Engineer: One aspartate in a target loop takes hydrogen bonds from a run of nanobody backbone groups. The target is a Pantoea MmcQ/YjbR family DNA-binding protein: MTKTVTAILPGDVVQVINVDDKDDQANFRGDNGAVLSLPIVPYDVDGQQHHISIYSDDIPDERIKEAIRTGR

The starting nanobody, numbered sequentially rather than by an antibody scheme, is: EVQLVESGGGLVQPGGSLRLSCAASDYPVRYGIFGWYRQAPGKGREFVAAIGLLGKTHYADSVKGRFTISRDNSKNTVYLQMNSLRAEDTAVYYCAARIRGSKGYDYWGQGTQVTVSS

Predicted complex (target, then binder):
């Protein structure tokens, strides 16, 4: 089984990926080849649970919700 | 069923230290935002400290520099280290957790008493 994860990466780059349900981390490769590993955590949108990986605690909820809705 | 259980409270002299623990069951502590709140007799519940998904911390002005919130994912536990305790820190301390995006805290512990007295 897989789950959909909405990731927000440095530079405000959004990726939507599918990972194994058991995964608790997602790995992302930057332009310089460095690997960024981010936790996969739940996010609530009006009572519906989604999964996210965000690079900063400071990303506003408005931006996270937009990324989930649009994939961008 | 999600349960948060606080421990580590007790009687301590002014200037002393305590570490409170918040052990979670059926809720990975890495999944949520955690906070500590306290309630003194006859007063409302007040914010003490919080820790975000990636570890960013926030503190009430009254405790900055004296209290430290932390998280240990391997023990599924959130801590509050309290140093330089004062009489006004006397309260029941509550641990709370929420999923990011929700309107408020989804889970609360039953509290642990901290008493700072000579």
């Amino acid at each position: 089984m897989t789950k959909t994860v909405t990731a927000i990466l440095p530079g405000d780059v959004v990726q939507v990926i599918n990972v194994d349900d058991k995964d608790d981390q997602a790995n992302f490769r930057g332009d310089n080849g460095a690997v960024l590993s981010l936790p996969i955590v739940p996010y609530d949108v009006d009572g519906q649970q989604h999964h996210i990986s965000i690079y900063s605690d400071d990303i506003p909820d408005e931006r996270i919700k937009e990324a989930i809705r649009t994939g961008r | 069923e999600v349960q948060l259980v606080e421990s580590g409270g007790g009687l301590v002299q002014p200037g002393g230290s305590l570490r409170l623990s918040c052990a979670a069951s059926d809720y990975p502590v890495r999944y949520g935002i955690f906070g500590w709140y306290r309630q003194a007799p006859g007063k409302g519940r007040e914010f003490v400290a919080a820790i975000g998904l990636l570890g960013k911390t926030h503190y009430a002005d009254s405790v900055k520099g004296r209290f430290t919130i932390s998280r240990d994912n391997s023990k599924n536990t959130v801590y509050l280290q309290m140093n330089s305790l004062r009489a006004e820190d006397t309260a029941v301390y509550y641990c709370a957790a929420r999923i990011r995006g929700s309107k408020g805290y989804d889970y609360w512990g039953q509290g642990t008493q901290v008493t700072v007295s000579s």

Analyst: That aspartate is the target's Asp57, held by CDR2. Every structure and outcome here is a model's prediction, plausible but untested by experiment.

Engineer: The opening round puts aspartate in place of the nanobody's His58, which has no steady contact, and arginine in place of Ile99, which rests on target Pro42 and Tyr43. What happens?

Analyst: Computed binding goes down. Arg99 gains a salt bridge to target Asp44 and a hydrogen bond to Gln49, but the nonpolar packing disappears, as does binder Ser102's contact with Asp44. The polar gains probably don't repay those losses.

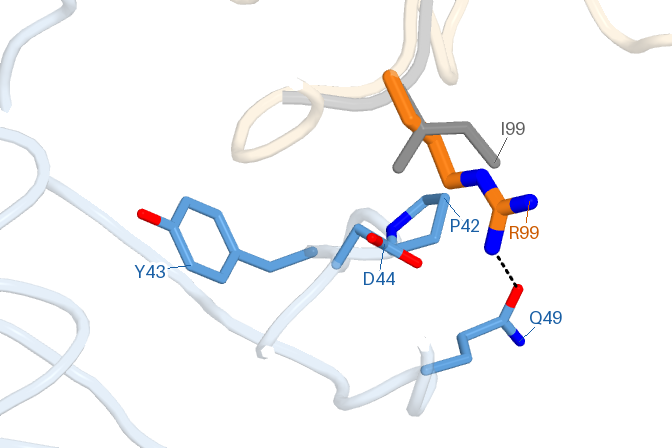
Arginine in place of Ile99 near Pro42, Tyr43, Asp44 and Gln49, with the old side chain gray, the new orange and target residues blue. In every panel, a dashed line is a polar contact in that particular model; some don't hold up in repeat predictions, and the text doesn't count them.

Engineer: What about tyrosine in place of CDR2's Leu53, which touches target Val41 and Asp57, and phenylalanine in place of CDR3's Arg100? That arginine lies against target Tyr43, hydrogen-bonds to the backbone of Asp44, Asp57 and Ile59, and pairs with Asp61.

Analyst: The pair is predicted to destabilize the complex greatly, leaving no reliable pose. Phenylalanine can supply neither arginine's charge nor its side-chain hydrogen bonds, a likely contributor.

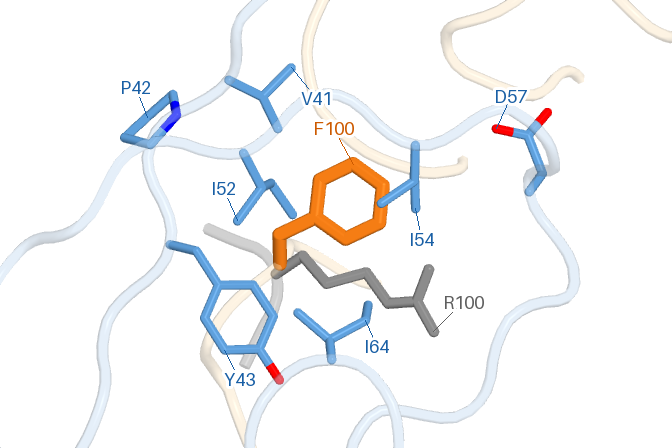
Phenylalanine in place of Arg100, with target Tyr43, Asp57 and Ile64.

Engineer: And serine in place of CDR1's Tyr31, which covers target Pro42, with arginine again in place of Ile99?

Analyst: That comes out far behind in the prediction, with docking uncertain. Arg99 had a pose earlier, so losing the ring against proline probably adds harm.

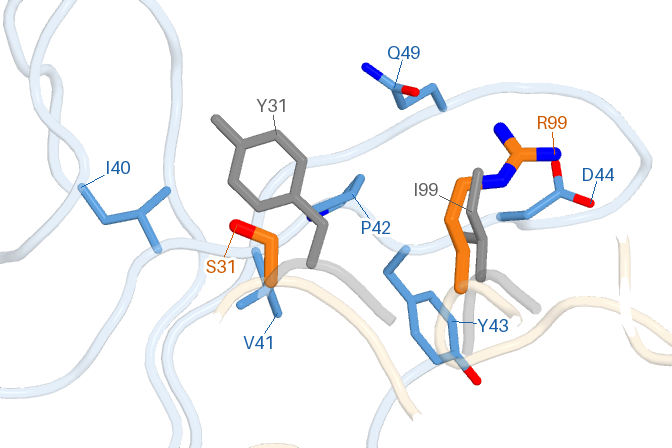
Serine in place of Tyr31 and arginine in place of Ile99, around target Pro42, Tyr43 and Asp44.

Engineer: Next is tryptophan in place of that Tyr31, with lysine in place of Arg98, which has no lasting target contact.

Analyst: The predicted effect is positive, and this becomes the working design. Trp31 still sits on target Pro42, Lys98 stays off the target, and binder Arg30 stops packing against target Asp24. A broader ring may cover proline better, though either substitution could be responsible.

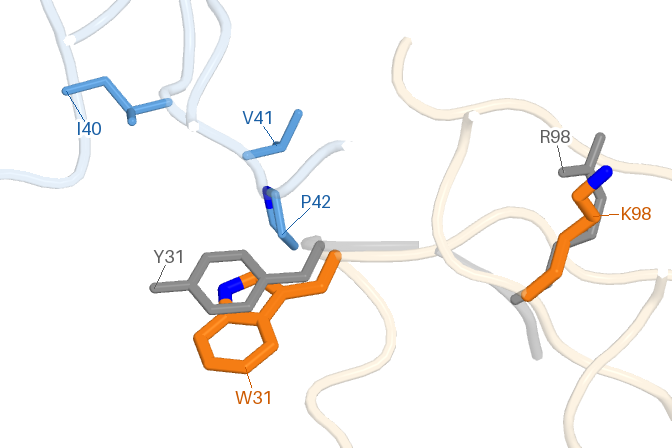
Tryptophan in place of Tyr31 and lysine in place of Arg98, with target Ile40, Val41 and Pro42.

Engineer: How about valine in place of Ile99, and phenylalanine in place of Leu54, which nestles against target Pro39, Tyr55, Ser56 and Asp57?

Analyst: Together they are computed to be unfavorable. Phe54 trades target Tyr55 for Ile54, while Val99 touches Pro42, Tyr43 and Asp44. Both remain hydrophobic, so shape may be the issue.

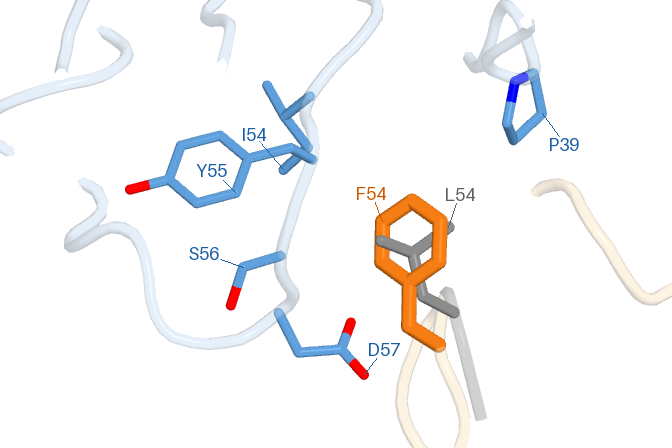
Phenylalanine in place of Leu54, among target Pro39, Ile54, Tyr55, Ser56 and Asp57.

Engineer: Now leucine in place of Gly32 and methionine in place of Phe34, CDR1 positions without steady target contacts.

Analyst: Computed binding goes up sharply, and both join the working design. Neither new residue settles against the target, so contacts don't explain it. They may support the binding loops from within.

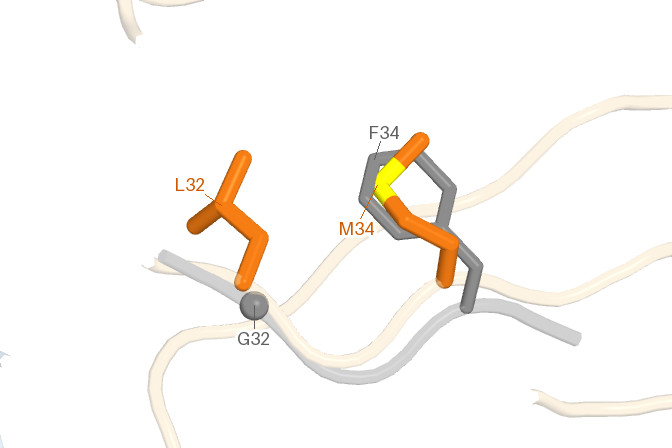
Leucine in place of Gly32 and methionine in place of Phe34, with no target residue near enough to draw.

Engineer: What of threonine in place of Leu53, on target Val41, and tyrosine in place of Ile99, now touching target Pro42, Tyr43 and Asp44?

Analyst: This comes out behind in the prediction. Thr53 keeps Val41 but loses the backbone bond to Asp57. Tyr99 keeps only Pro42, and binder Ser102 leaves Asp44. Both loops seem to fit less closely.

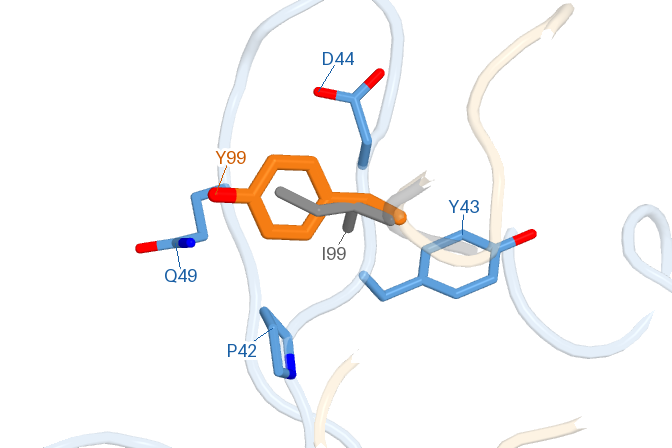
Tyrosine in place of Ile99, beside target Pro42, Tyr43 and Asp44.

Engineer: Suppose we take histidine in place of Leu54, by target Pro39, and tyrosine in place of Arg100, the partner of target Asp61.

Analyst: The predicted effect is strongly negative, and no trustworthy pose emerges. Like phenylalanine, tyrosine presumably cannot reproduce arginine's polar network, though His54 may share the blame.

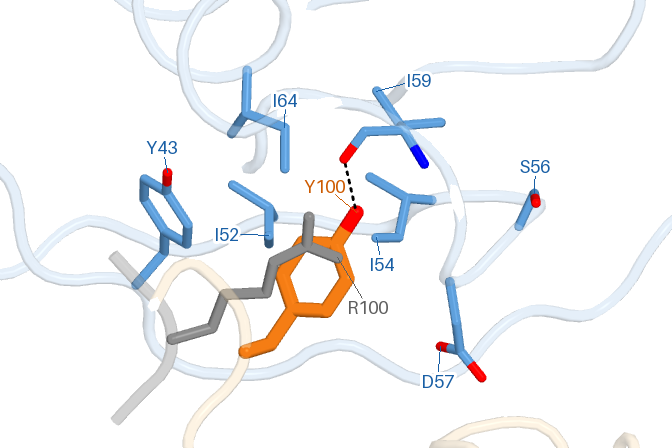
Tyrosine in place of Arg100, near target Tyr43, Asp57 and Ile59.

Engineer: And glycine in place of Trp31 with serine in place of Leu54, which cover target Pro42 and Pro39 respectively?

Analyst: Computed binding goes down steeply, and the placement is unreliable. Such small residues probably leave both prolines uncovered.

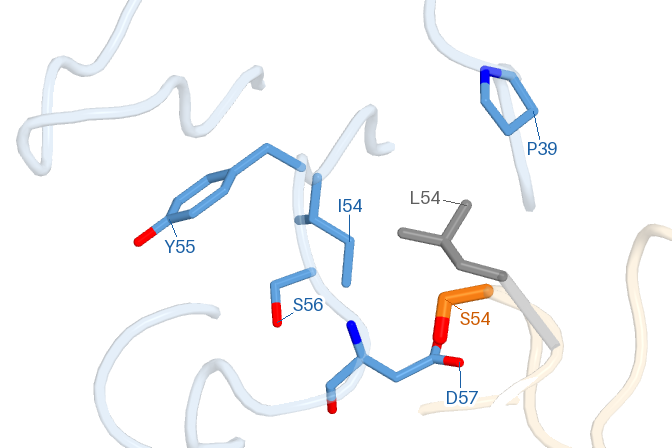
Serine in place of Leu54, overlaid on the earlier pose near target Pro39, Tyr55 and Asp57.

Engineer: Consider asparagine in place of Lys56, which touches target Asp57 and salt-bridges Asp58, and methionine in place of Gly101, which grazes target Tyr43, Asp44, Asp61 and Lys65.

Analyst: They are computed to be highly unfavorable, with no dependable pose. Asparagine gives up the charge pairing, and methionine may crowd CDR3.

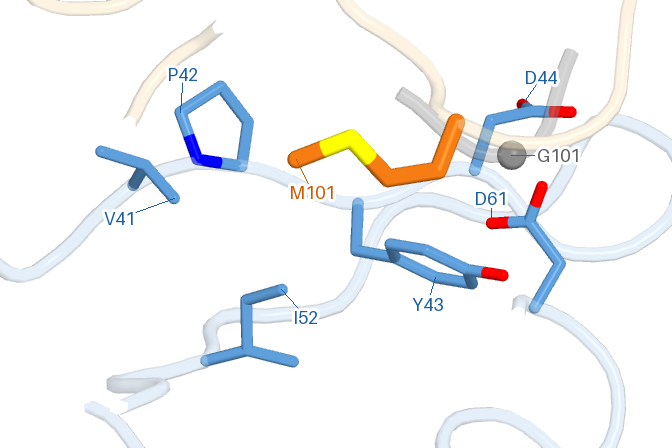
Methionine in place of Gly101, overlaid on the earlier pose near target Tyr43, Asp44 and Asp61.

Engineer: What about lysine in place of both Gly101 and Gly52, which just brushes target Asp57?

Analyst: That comes out far behind in the prediction, without convincing docking. Positive charge might suit the nearby aspartates, but there may be no room for long side chains.

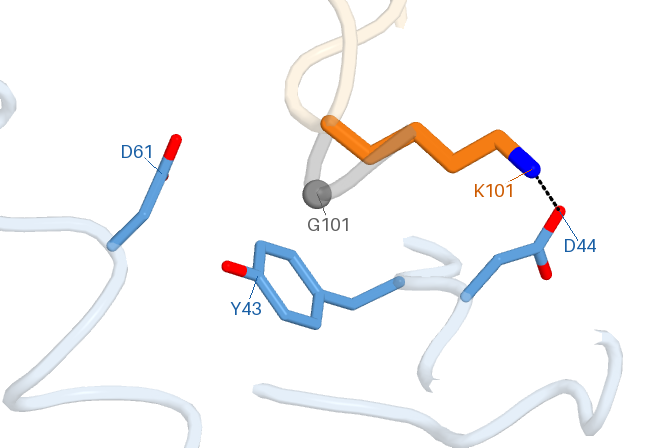
Lysine in place of Gly101, with target Tyr43, Asp44 and Asp61.

Engineer: Then tyrosine in place of Trp31, on target Pro42, and phenylalanine in place of Leu53, on target Val41?

Analyst: The predicted effect is negative. Yet Tyr31 adds target Asp24 and Val41, and Phe53 adds target Ile54. More contacts need not mean a better fit, and the result is consistent with a preference for tryptophan.

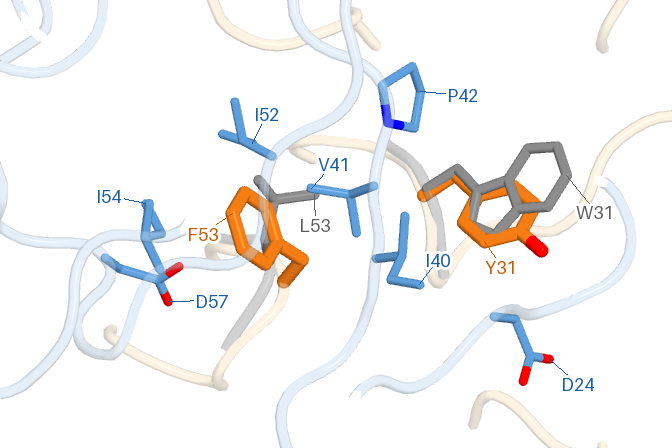
Tyrosine in place of Trp31 and phenylalanine in place of Leu53, around target Asp24, Val41, Pro42 and Ile54.

Engineer: How do phenylalanine in place of Tyr27 and aspartate in place of Gly52 fare? The originals only skim target Pro42 and Asp57, respectively.

Analyst: They are predicted to destabilize the complex. Phe27 remains marginal, while Asp52 presses against target Asp57, probably bringing both crowding and repulsion.

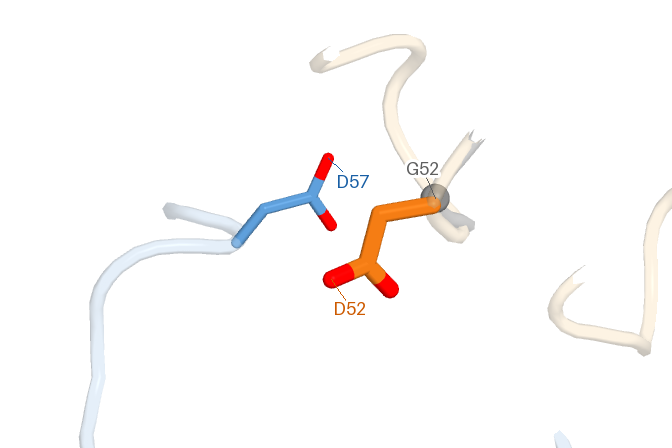
Aspartate in place of Gly52, next to target Asp57.

Engineer: And glutamate in place of Leu53 with arginine in place of Leu54, the leucines on target Val41 and Pro39?

Analyst: Computed binding goes down markedly. Glu53 loses its backbone bond to target Asp57 and brings like charge close. Arg54 bonds to Tyr55's backbone but abandons Pro39. Binder Ile99 leaves Asp44, and Arg100 swaps Ile59 and Asp61 for a salt bridge to Asp57. Charge here appears to unsettle CDR3 too.

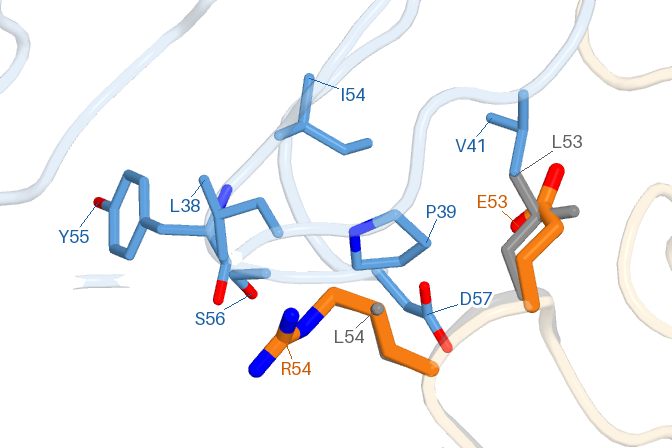
Glutamate in place of Leu53 and arginine in place of Leu54, among target Pro39, Val41, Tyr55 and Asp57.

Engineer: What about lysine in place of Leu54, by target Pro39, and arginine in place of Gly101, near target Asp44?

Analyst: The combination is computed to be very unfavorable, and its pose is uncertain. Lost leucine packing and bulk at the glycine are both plausible causes.

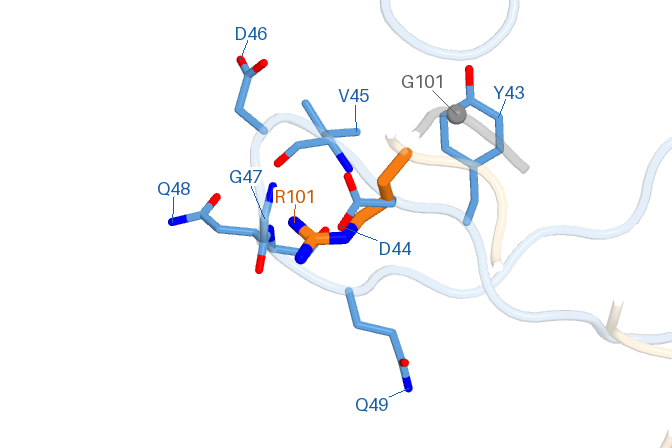
Arginine in place of Gly101, overlaid on the earlier pose near target Tyr43, Asp44 and Asp46.

Engineer: And aspartate in place of Leu53, on target Val41, with tyrosine in place of Gly101, near target Tyr43?

Analyst: This is predicted to destabilize the complex severely, with no credible pose. Asp53 may repel target Asp57, and the ring may not fit.

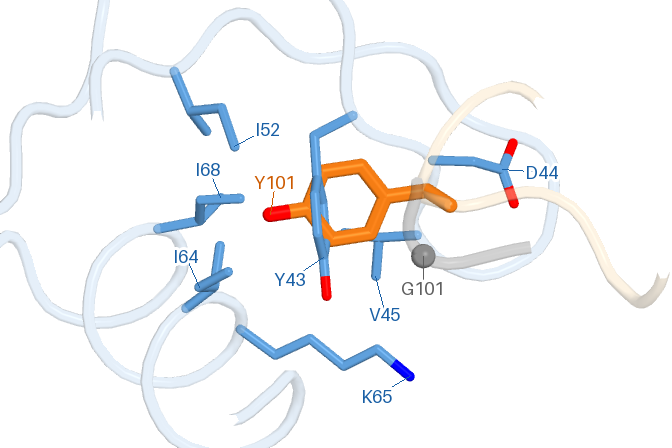
Tyrosine in place of Gly101, overlaid on the earlier pose near target Tyr43, Asp44 and Lys65.

Engineer: Which design is best overall?

Analyst: The one carrying Trp31, Leu32, Met34 and Lys98, far ahead of the start in the prediction, with a confidently modelled interface: EVQLVESGGGLVQPGGSLRLSCAASDYPVRWLIMGWYRQAPGKGREFVAAIGLLGKTHYADSVKGRFTISRDNSKNTVYLQMNSLRAEDTAVYYCAAKIRGSKGYDYWGQGTQVTVSS

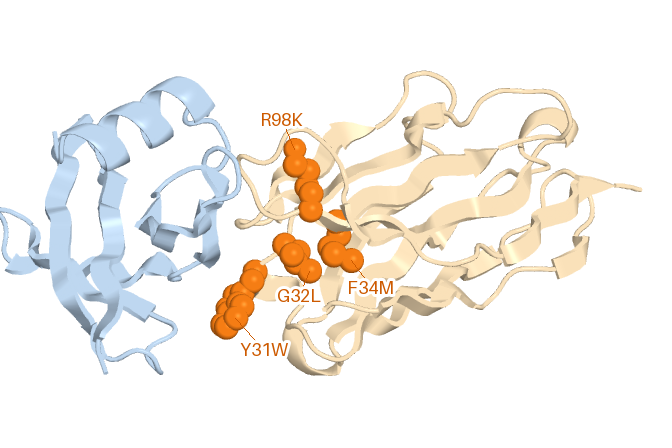
The final complex, with the target pale blue, the nanobody pale orange and changed side chains as orange spheres.

Engineer: So what does this target want?

Analyst: The predictions favor nonpolar packing bordered by positive charge. Binder Trp31 and Ile99 cover target Pro42, while Leu53 and Leu54 cover Val41 and Pro39. The backbone of binder residues 53 to 56 holds target Asp57. Binder Arg30, Lys56 and Arg100 pair with target Asp24, Asp58 and Asp61, respectively, and Arg100 also bonds to the target's backbone. Away from the target, the Leu32 and Met34 pair is favored.

Substitutions came in pairs, so individual preferences are inferred. Still, the predictions argue against enlarging binder Gly52 or Gly101, shrinking Trp31, replacing Arg100 with a ring, putting acids beside target Asp57, or trading the leucines and isoleucine for charged, smaller or aromatic side chains.